# Editing an antibody against a UPF0033 domain, step by step

The target is a UPF0033 domain-containing protein from Thiotrichales.

Target sequence (residues named without a prefix): MKELNLERLLCPMPVIKTQNMLKTMSSGELLKVICTDPGTMYDIPAWCKVNDYKLVESKEIDTKFEFTIGVK

Starting antibody Fv (heavy chain H: and light chain L:, each numbered sequentially): VH: EVQLVESGGGLVQPGRSLKLSCLASGSTSGIQEMKWIRQAPGKGLEWVASIYTDEDETYYADTVKGRFTISRDNARNTLYLQMTSLRSEDTALYYCAAELESPKPGKLEFWGPGTVVTVSS VL: EIVLTQSPTTMAASPGEKVTLNCLASSSVLYITWYQQKSGASPKLWIYGVRILLSGVPNRFSGSGSGTSYSLAISSMEAEDVATYYCLHITLSLIETFGAGTKLELK

A model of the two together, with the target as the first chain:
């Protein structure tokens, strides 16, 4: 599972970097995304829904937000 | 905390050029974006251009694209706006703004007091 | 190419009244940012990510909306809330567009 560290990046940059990584990935692959901007708890799920990516999991661990996103 | 001070504004004739500067001081190491926003007298806000510290990527409003260039000098903590082919519509108070992550999670944004550009024949 | 239409253009409210300021996008957007500008002062980032209040913003302020329709609300108007409020959209191509603003006055 690929991992993308977007800690300390401010919205909308986490969504943009997530989009760019997912576009390079194949159907069935999973991407783990790590963020710290609280805006990402709304932006990333909303972006996944609009662009038909599967949000497998989202969780807050300590002061970080983790998202597991499936291609397709 | 970040402090921003713009300079270089003035009265210029249409078609001429002007270069604005914005000096950043204080805790500047966390700045992720700097930008120029302008406000014509009695009017609303208009975004002009942005530069992102990641690879110094630049973005421009359609109204200024091809005429204005945003740039920065990290060694001097200074943001620039090179303006060419100035028009009366460019008359405004030009603000510099910087965006950072706070030690408390979330976004912080600091603004300067602005510098006045008047384009008139 | 997104146009933000703010309404009303001007609004007056008495102390204690609920205030709602609207921002309508010409097509669906992911999120909206709000700025407050007092007369003679630089703008302040007020709300970002549709609903996240900046530090120091009173809890009487809230942001909401989705799709094309967004709003900033003040649960109970206070004199210090007199200002012009601008909504802003930033595209995923990092192009920024402001609405024309709503001027909020004390009645």
């Amino acid at each position: 599972m690929k991992e993308l560290n977007l800690e300390r990046l401010l919205c909308p940059m986490p969504v943009i970097k997530t989009q760019n990584m997912l576009k390079t990935m194949s159907s069935g692959e999973l991407l783990k995304v790590i963020c710290t901007d609280p805006g990402t708890m709304y932006d990333i799920p909303a972006w996944c829904k609009v662009n038909d990516y599967k949000l497998v999991e989202s969780k807050e661990i300590d002061t970080k937000f983790e998202f597991t996103i499936g291609v397709k | 905390e970040v402090q921003l001070v713009e300079s270089g504004g003035g009265l210029v004739q249409p078609g001429r050029s002007l270069k604005l500067s914005c000096l950043a001081s204080g805790s500047t190491s966390g700045i992720q974006e700097m930008k120029w926003i302008r406000q014509a007298p009695g009017k609303g806000l208009e975004w002009v251009a942005s530069i992102y510290t990641d690879e110094d990527e630049t973005y421009y409003a359609d109204t200024v694209k091809g005429r204005f260039t945003i740039s920065r000098d990290n060694a001097r903590n200074t943001l620039y706006l090179q303006m060419t082919s100035l028009r009366s519509e460019d008359t405004a108070l030009y603000y510099c703004a910087a965006e950072l992550e706070s030690p408390k999670p979330g976004k912080l944004e600091f603004w300067g007091p602005g510098t006045v550009v008047t384009v008139s024949s | 190419e997104i146009v933000l239409t703010q309404s009303p253009t001007t609004m007056a409210a008495s102390p204690g009244e609920k205030v709602t300021l609207n921002c309508l996008a010409s097509s669906s957007v992911l999120y909206i940012t709000w700025y407050q500008q007092k007369s003679g002062a630089s703008p302040k980032l007020w709300i970002y990510g549709v609903r996240i209040l900046l530090s120091g913003v009173p809890n009487r302020f809230s942001g909401s909306g989705s799709g094309t329709s967004y709003s900033l609300a003040i649960s109970s108007m206070e004199a210090e809330d007199v200002a012009t409020y601008y909504c802003l959209h930033i595209t995923l191509s990092l192009i920024e567009t402001f609405g024309a603003g709503t001027k909020l006055e004390l009645k």

Every structure and binding effect here is a computed prediction, not a measurement.

## Step 1: L:I52Y

Q: L:I52, in CDR-L2, rests against the target's P38. What happens with the larger, aromatic side chain of L:I52Y?

A: The variant scores below its parent, the starting design, and is dropped. It has no reliable pose, so poor room for a ring beside P38 is only a guess.

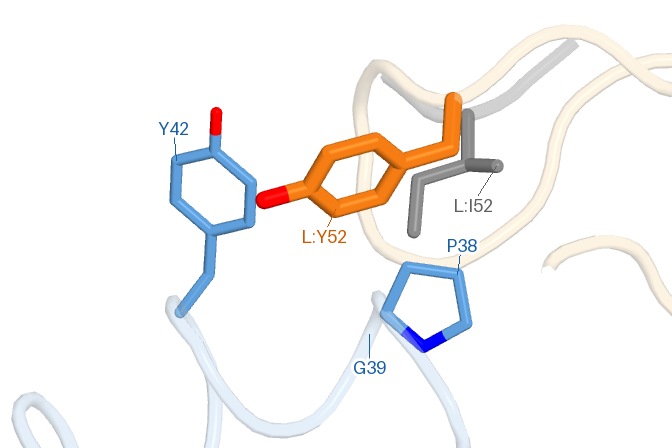
L:I52Y laid onto the parent's pose near P38, G39 and Y42, with the old side chain gray, the new one orange and target residues blue. These views use one predicted model apiece and draw its polar contacts as dashes; the text follows the consensus of the predictions, so the two can differ.

## Step 2: H:L100T + L:Y48S

Q: H:L100 in CDR-H3 grazes L10, while the framework residue L:Y48 lies against D37 and hydrogen-bonds to it. How does H:L100T + L:Y48S fare?

A: It is a predicted loss, and the parent stays. The binding geometry is uncertain. Serine is probably too short to reach D37, though either edit could be responsible.

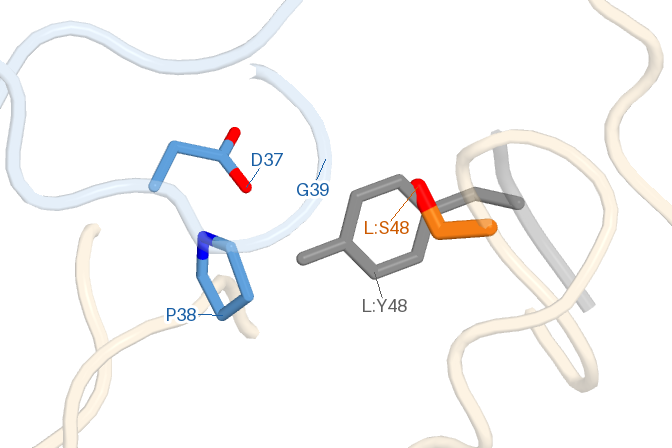
L:Y48S beside the target's D37, P38 and G39.

## Step 3: L:L94G

Q: L:L94 in CDR-L3 covers a hydrophobic patch formed by P12, M13 and I16. What if L:L94G removes its side chain?

A: The modelled interaction gets weaker, so leucine stays. No dependable pose emerges, but glycine presumably leaves that greasy surface uncovered and may also loosen the loop.

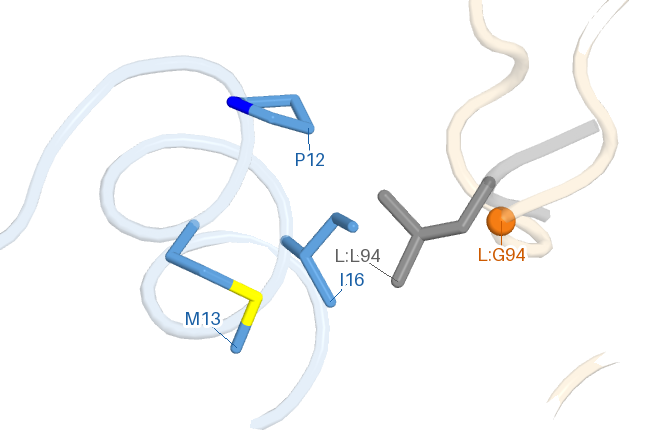
L:L94G with the target's P12, M13 and I16.

## Step 4: L:L92V

Q: In the same loop, L:L92 leans on V15 and I16 in a target helix. What does the shorter, still hydrophobic L:L92V do?

A: It scores far below the parent and is discarded. Its placement is unresolved. Valine branches closer to the backbone, which suggests that reach and shape matter here as well as hydrophobicity.

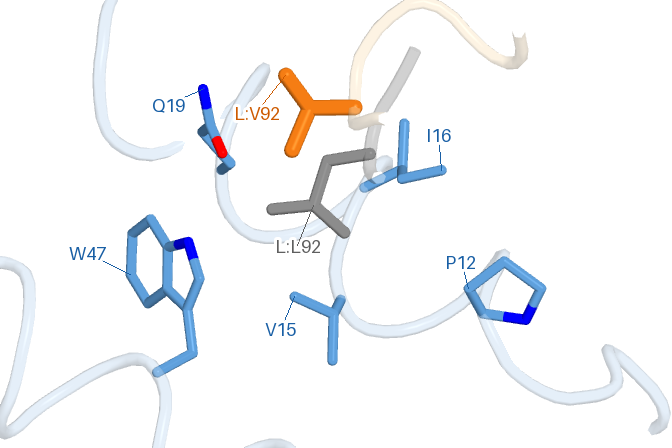
L:L92V among the target's P12, V15, I16, Q19 and W47.

## Step 5: H:D54L + H:G106A

Q: H:D54 in CDR-H2 forms a salt bridge with K17, and H:G106 in CDR-H3 brushes L10 and P38. What comes of H:D54L + H:G106A?

A: A large predicted loss, with no trustworthy pose, and neither edit is kept. Leucine cannot pair with lysine's charge, and alanine may crowd the loop, but their effects cannot be separated.

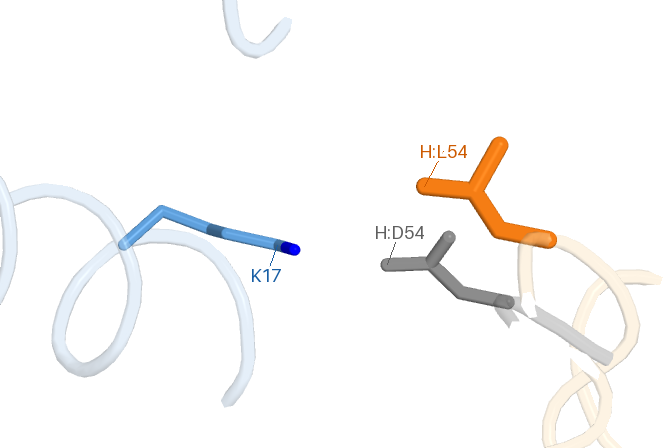
H:D54L next to the target's K17.

## Step 6: H:P105G

Q: H:P105 in CDR-H3 makes only glancing contact with T36 and P38. What happens when H:P105G trades rigid proline for flexible glycine?

A: The variant scores far above the parent and replaces it. Glycine's own contacts remain faint, but elsewhere the L:G65 backbone hydrogen-bonds to Y42 and L:I90 meets P12. A freer loop may let the light chain settle more closely.

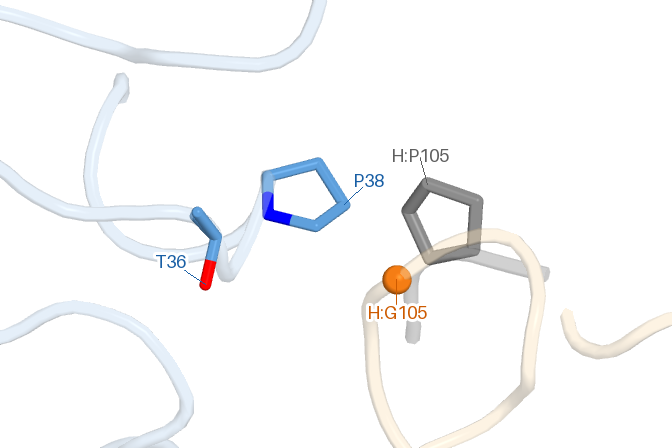
H:P105G near the target's T36 and P38.

## Step 7: H:Q32F + H:G106R

Q: H:Q32 in CDR-H1 hydrogen-bonds to the R8 backbone and rests on L10, while H:G106 skims L10, T36, D37 and P38. How does H:Q32F + H:G106R compare?

A: The modelled interaction gets much weaker, and the parent stands. No pose is reliable. Phenylalanine cannot supply glutamine's hydrogen bond and arginine may not fit, so either could be the cause.

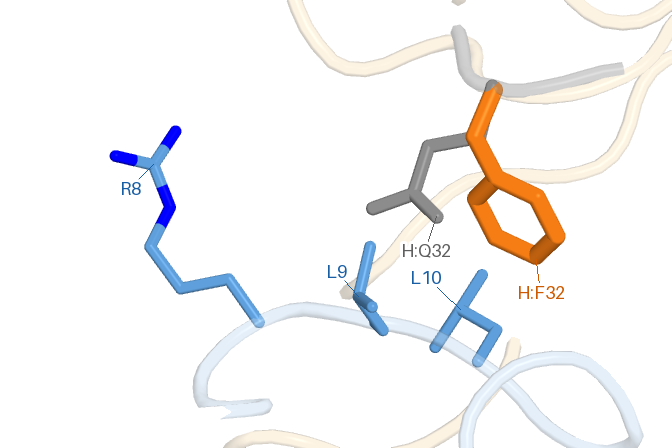
H:Q32F laid onto the parent's pose, with the target's R8, L9 and L10.

## Step 8: L:I52R

Q: L:I52 still sits against P38, close to the acidic D37. What does a positive charge, L:I52R, do there?

A: It brings a large predicted loss and is dropped. Arginine forms a salt bridge with D37, but the pose shifts. H:E57 pairs with K17 and L:Y31 gains contacts, while H:Q32 and H:E99 lose their packing against L10, and H:K107 against C11. The new bridges apparently do not repay a looser hold on that loop.

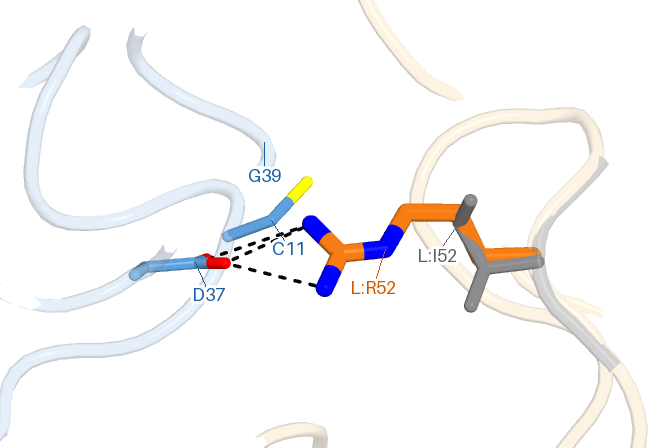
L:I52R near the target's C11, D37 and G39, with the parent laid onto the new pose.

## Step 9: H:K107W

Q: H:K107 in CDR-H3 lies along L10 and C11 and hydrogen-bonds to the C11 backbone. What is the effect of H:K107W?

A: The design scores far below the parent, so lysine stays. The pose is uncertain, but a broad, stiff ring probably cannot mimic a slender chain tipped with a hydrogen-bond donor.

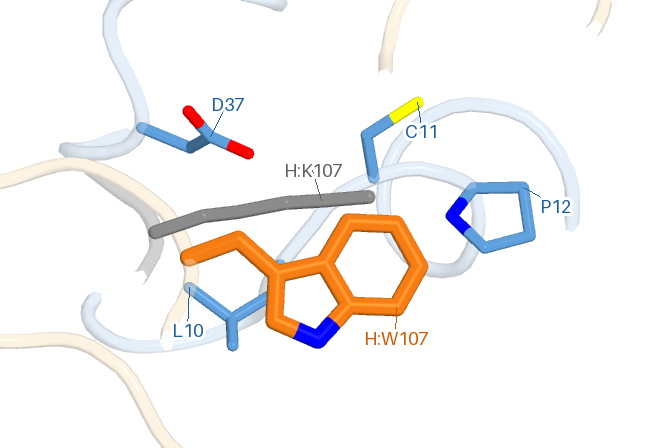
H:K107W with the target's L10, C11, P12 and D37.

## Step 10: L:L92D

Q: L:L92 continues to press against V15 and I16. What if L:L92D puts an acid there?

A: The predicted loss is large, and the edit is discarded. Although no clear pose emerges, burying a charge against nonpolar residues is likely costly. Like valine, aspartate offers less hydrophobic surface than leucine.

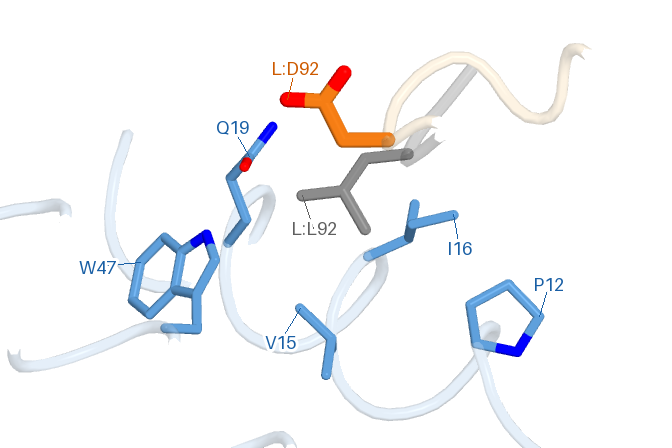
L:L92D among the target's P12, V15, I16, Q19 and W47.

## Step 11: H:E99Y

Q: H:E99 in CDR-H3 rests against L10. How does an aromatic ring, H:E99Y, fare beside that leucine?

A: It scores about level with the parent, which is retained. Tyrosine only grazes L10, and packing is lost between H:K107 and C11 and between L:I90 and P12. These contacts do not explain the unchanged result.

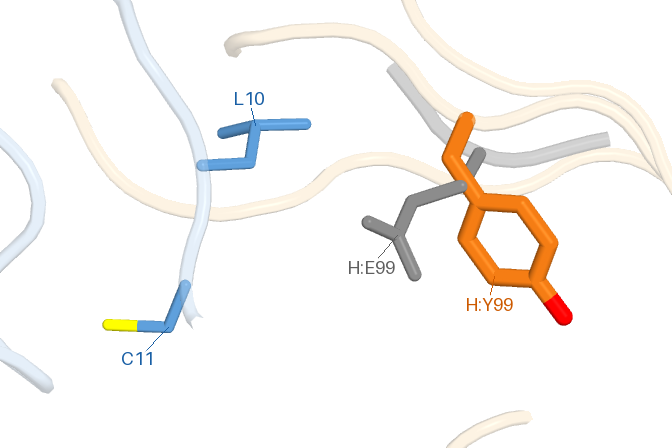
H:E99Y beside the target's L10 and C11.

## Step 12: L:Y48N + L:V50H

Q: L:Y48 holds D37 through packing and a hydrogen bond, and L:V50 in CDR-L2 touches Y42. What follows from L:Y48N + L:V50H?

A: The modelled interaction gets weaker, so both edits go. Histidine keeps the Y42 contact, but asparagine finds no lasting partner and H:K107 stops packing against C11. Losing the hold on D37 is a plausible cause, though it is not isolated.

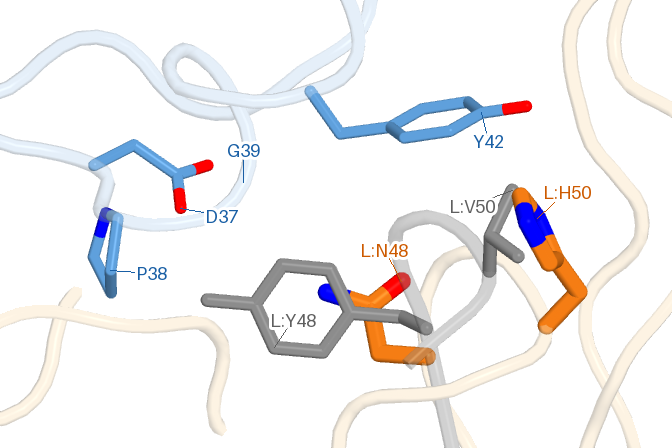
L:Y48N + L:V50H with the target's D37, P38, G39 and Y42.

## Step 13: H:E101P

Q: H:E101 in CDR-H3 lies against R8 and L10 and forms a salt bridge with R8. What happens when H:E101P removes the charge?

A: A large predicted gain makes this the new parent. Proline keeps the packing, the backbones of H:S102 and H:P103 now hydrogen-bond to R8, and H:Q32 reaches L9. Proline restricts backbone motion, and may hold the loop in a shape worth more than the salt bridge.

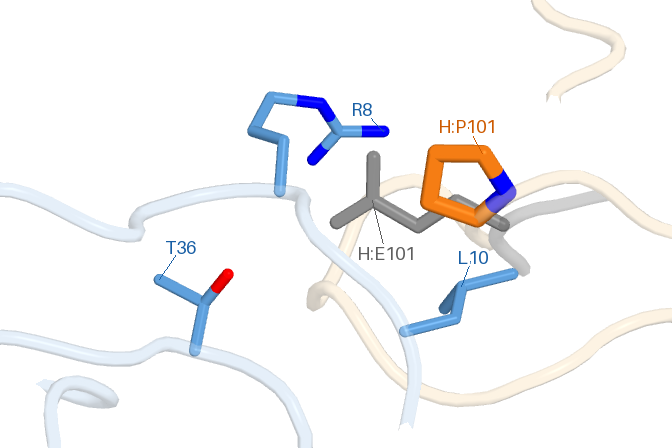
H:E101P near the target's R8, L10 and T36.

## Step 14: L:L30I + L:Y31F

Q: In CDR-L1, L:L30 contacts A46 and W47, and L:Y31 contacts P12 and D43. What does L:L30I + L:Y31F do by moving a branch and removing a hydroxyl?

A: The modelled interaction gets stronger, and both edits are carried forward. L:I30 meets W47 and V50, while L:F31 adds V15. Nearby, L:L92 trades V15 for W47, L:Y48 reaches G39 and L:Y70 hydrogen-bonds to Y42. The pair seems to fit the hydrophobic helix surfaces more snugly, though neither edit can be credited alone.

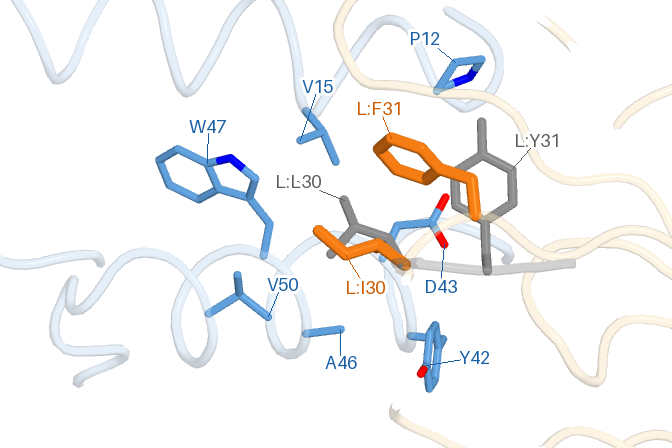
L:L30I + L:Y31F with the target's P12, V15, Y42, D43, A46, W47 and V50.

## Step 15: L:F31Y + L:L94M

Q: L:F31 now touches P12, V15 and D43, and L:L94 touches P12 and I16. How does L:F31Y + L:L94M, which restores the hydroxyl, compare?

A: It scores far below the parent and is dropped. Methionine keeps leucine's partners, while tyrosine trades V15 for C11. The contacts just gained by L:Y48, L:Y70 and L:L92 vanish, although L:L92 regains V15 and L:G65 bonds to Y42. The hydroxyl may undo the closer fit, but methionine could contribute.

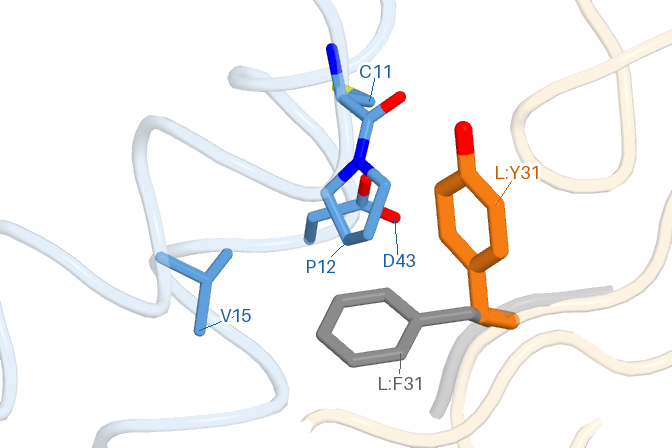
L:F31Y beside the target's C11, P12, V15 and D43.

## Step 16: H:S102D + L:R51S

Q: The backbone of H:S102 in CDR-H3 hydrogen-bonds to R8, and L:R51 in CDR-L2 lies against Y42. What results from H:S102D + L:R51S?

A: A predicted loss, leaving the parent in place. Neither new residue keeps a stable target contact. H:E99 regains L10, but H:P101 and H:P103 let go of R8, and H:K107 loses its C11 packing. Aspartate may disturb the loop, or serine may be too short for Y42.

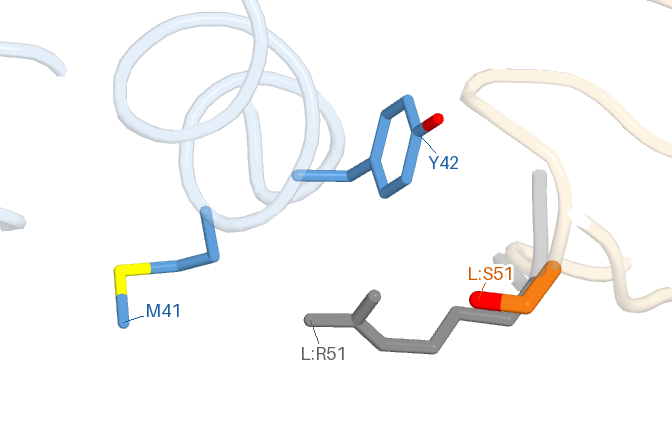
L:R51S near the target's M41 and Y42.

## Step 17: L:L92Y + L:L94Y

Q: L:L92 rests on W47, and L:L94 on P12 and I16. What if L:L92Y + L:L94Y enlarges both?

A: The modelled interaction gets much weaker, and the leucines stay. L:Y92 touches I16, Q19 and W47, hydrogen-bonding to Q19 and, through its backbone, to N20. L:Y94 meets M13 and I16. However, H:D54 loses its K17 salt bridge, H:Q32 its bond to the L10 backbone and H:P101 its R8 contact. The added bulk may lever the heavy chain out of position.

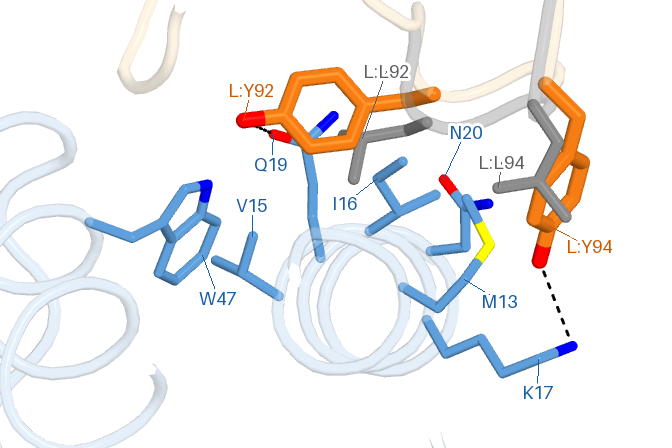
L:L92Y + L:L94Y near the target's M13, I16, Q19, N20 and W47, with the parent laid onto the new pose.

## Step 18: L:Y48K

Q: L:Y48 hydrogen-bonds to D37 and lies over D37 and G39. How does L:Y48K fare opposite that acid?

A: It scores below the parent and is not kept. Lysine forms a salt bridge with D37 but lacks the ring's packing. L:L92 gains V15 and L:L94 gains M13, while H:Y52 loses M13 and H:K107 releases C11. As the serine and asparagine variants hinted, tyrosine's shape probably matters alongside its polarity.

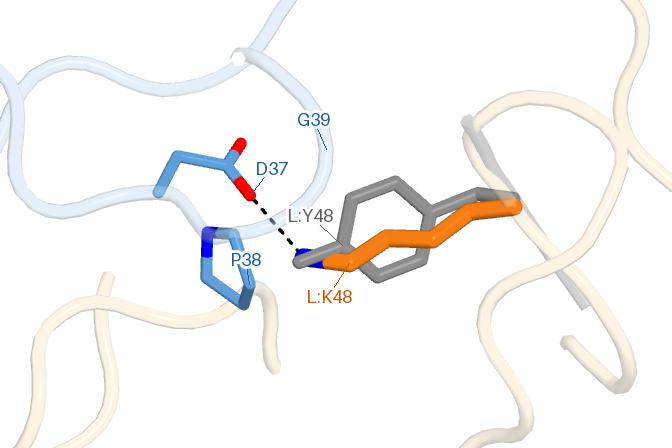
L:Y48K with the target's D37, P38 and G39.

## The final design and what this target wants

The best design carries H:E101P + H:P105G + L:L30I + L:Y31F and scores far above the start, with a confidently predicted interface.

Final sequence: VH: EVQLVESGGGLVQPGRSLKLSCLASGSTSGIQEMKWIRQAPGKGLEWVASIYTDEDETYYADTVKGRFTISRDNARNTLYLQMTSLRSEDTALYYCAAELPSPKGGKLEFWGPGTVVTVSS VL: EIVLTQSPTTMAASPGEKVTLNCLASSSVIFITWYQQKSGASPKLWIYGVRILLSGVPNRFSGSGSGTSYSLAISSMEAEDVATYYCLHITLSLIETFGAGTKLELK

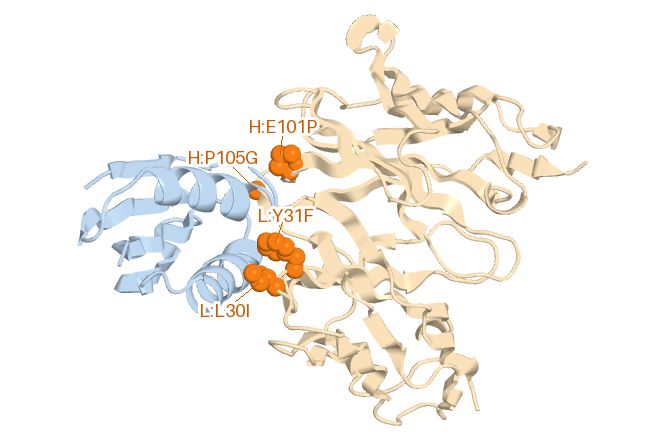
The whole final complex, with the target pale blue, the binder pale orange and side chains that differ from the start as orange spheres.

Along the target loop from R8 to C11, the predictions favor packing combined with hydrogen bonds involving backbone atoms. H:Q32 and H:K107 supply slender polar side chains, while the backbones of H:S102 and H:P103 engage R8. Loop shape appears central, since the large predicted gains come from placing proline at H:101 and replacing it with glycine at H:105.

Across P12, V15, I16, W47 and V50, they favor closely fitted hydrophobic residues: L:I30 together with L:F31, and leucines at L:92 and L:94. Around that patch, the preferred design keeps tyrosine L:Y48 on D37, compact L:I52 on P38, L:V50 and L:R51 against Y42, and acidic H:D54 opposite K17.

The predictions argue against shrinking either of those CDR-L3 leucines, putting an acid at L:92 or enlarging both to tyrosine. Bulky rings at L:52 and H:107 also fare poorly, as do positive charges at L:48 and L:52, even though they pair with D37. Across these steps, a new salt bridge does not make up for a looser modelled grip on the loop around L10 and C11.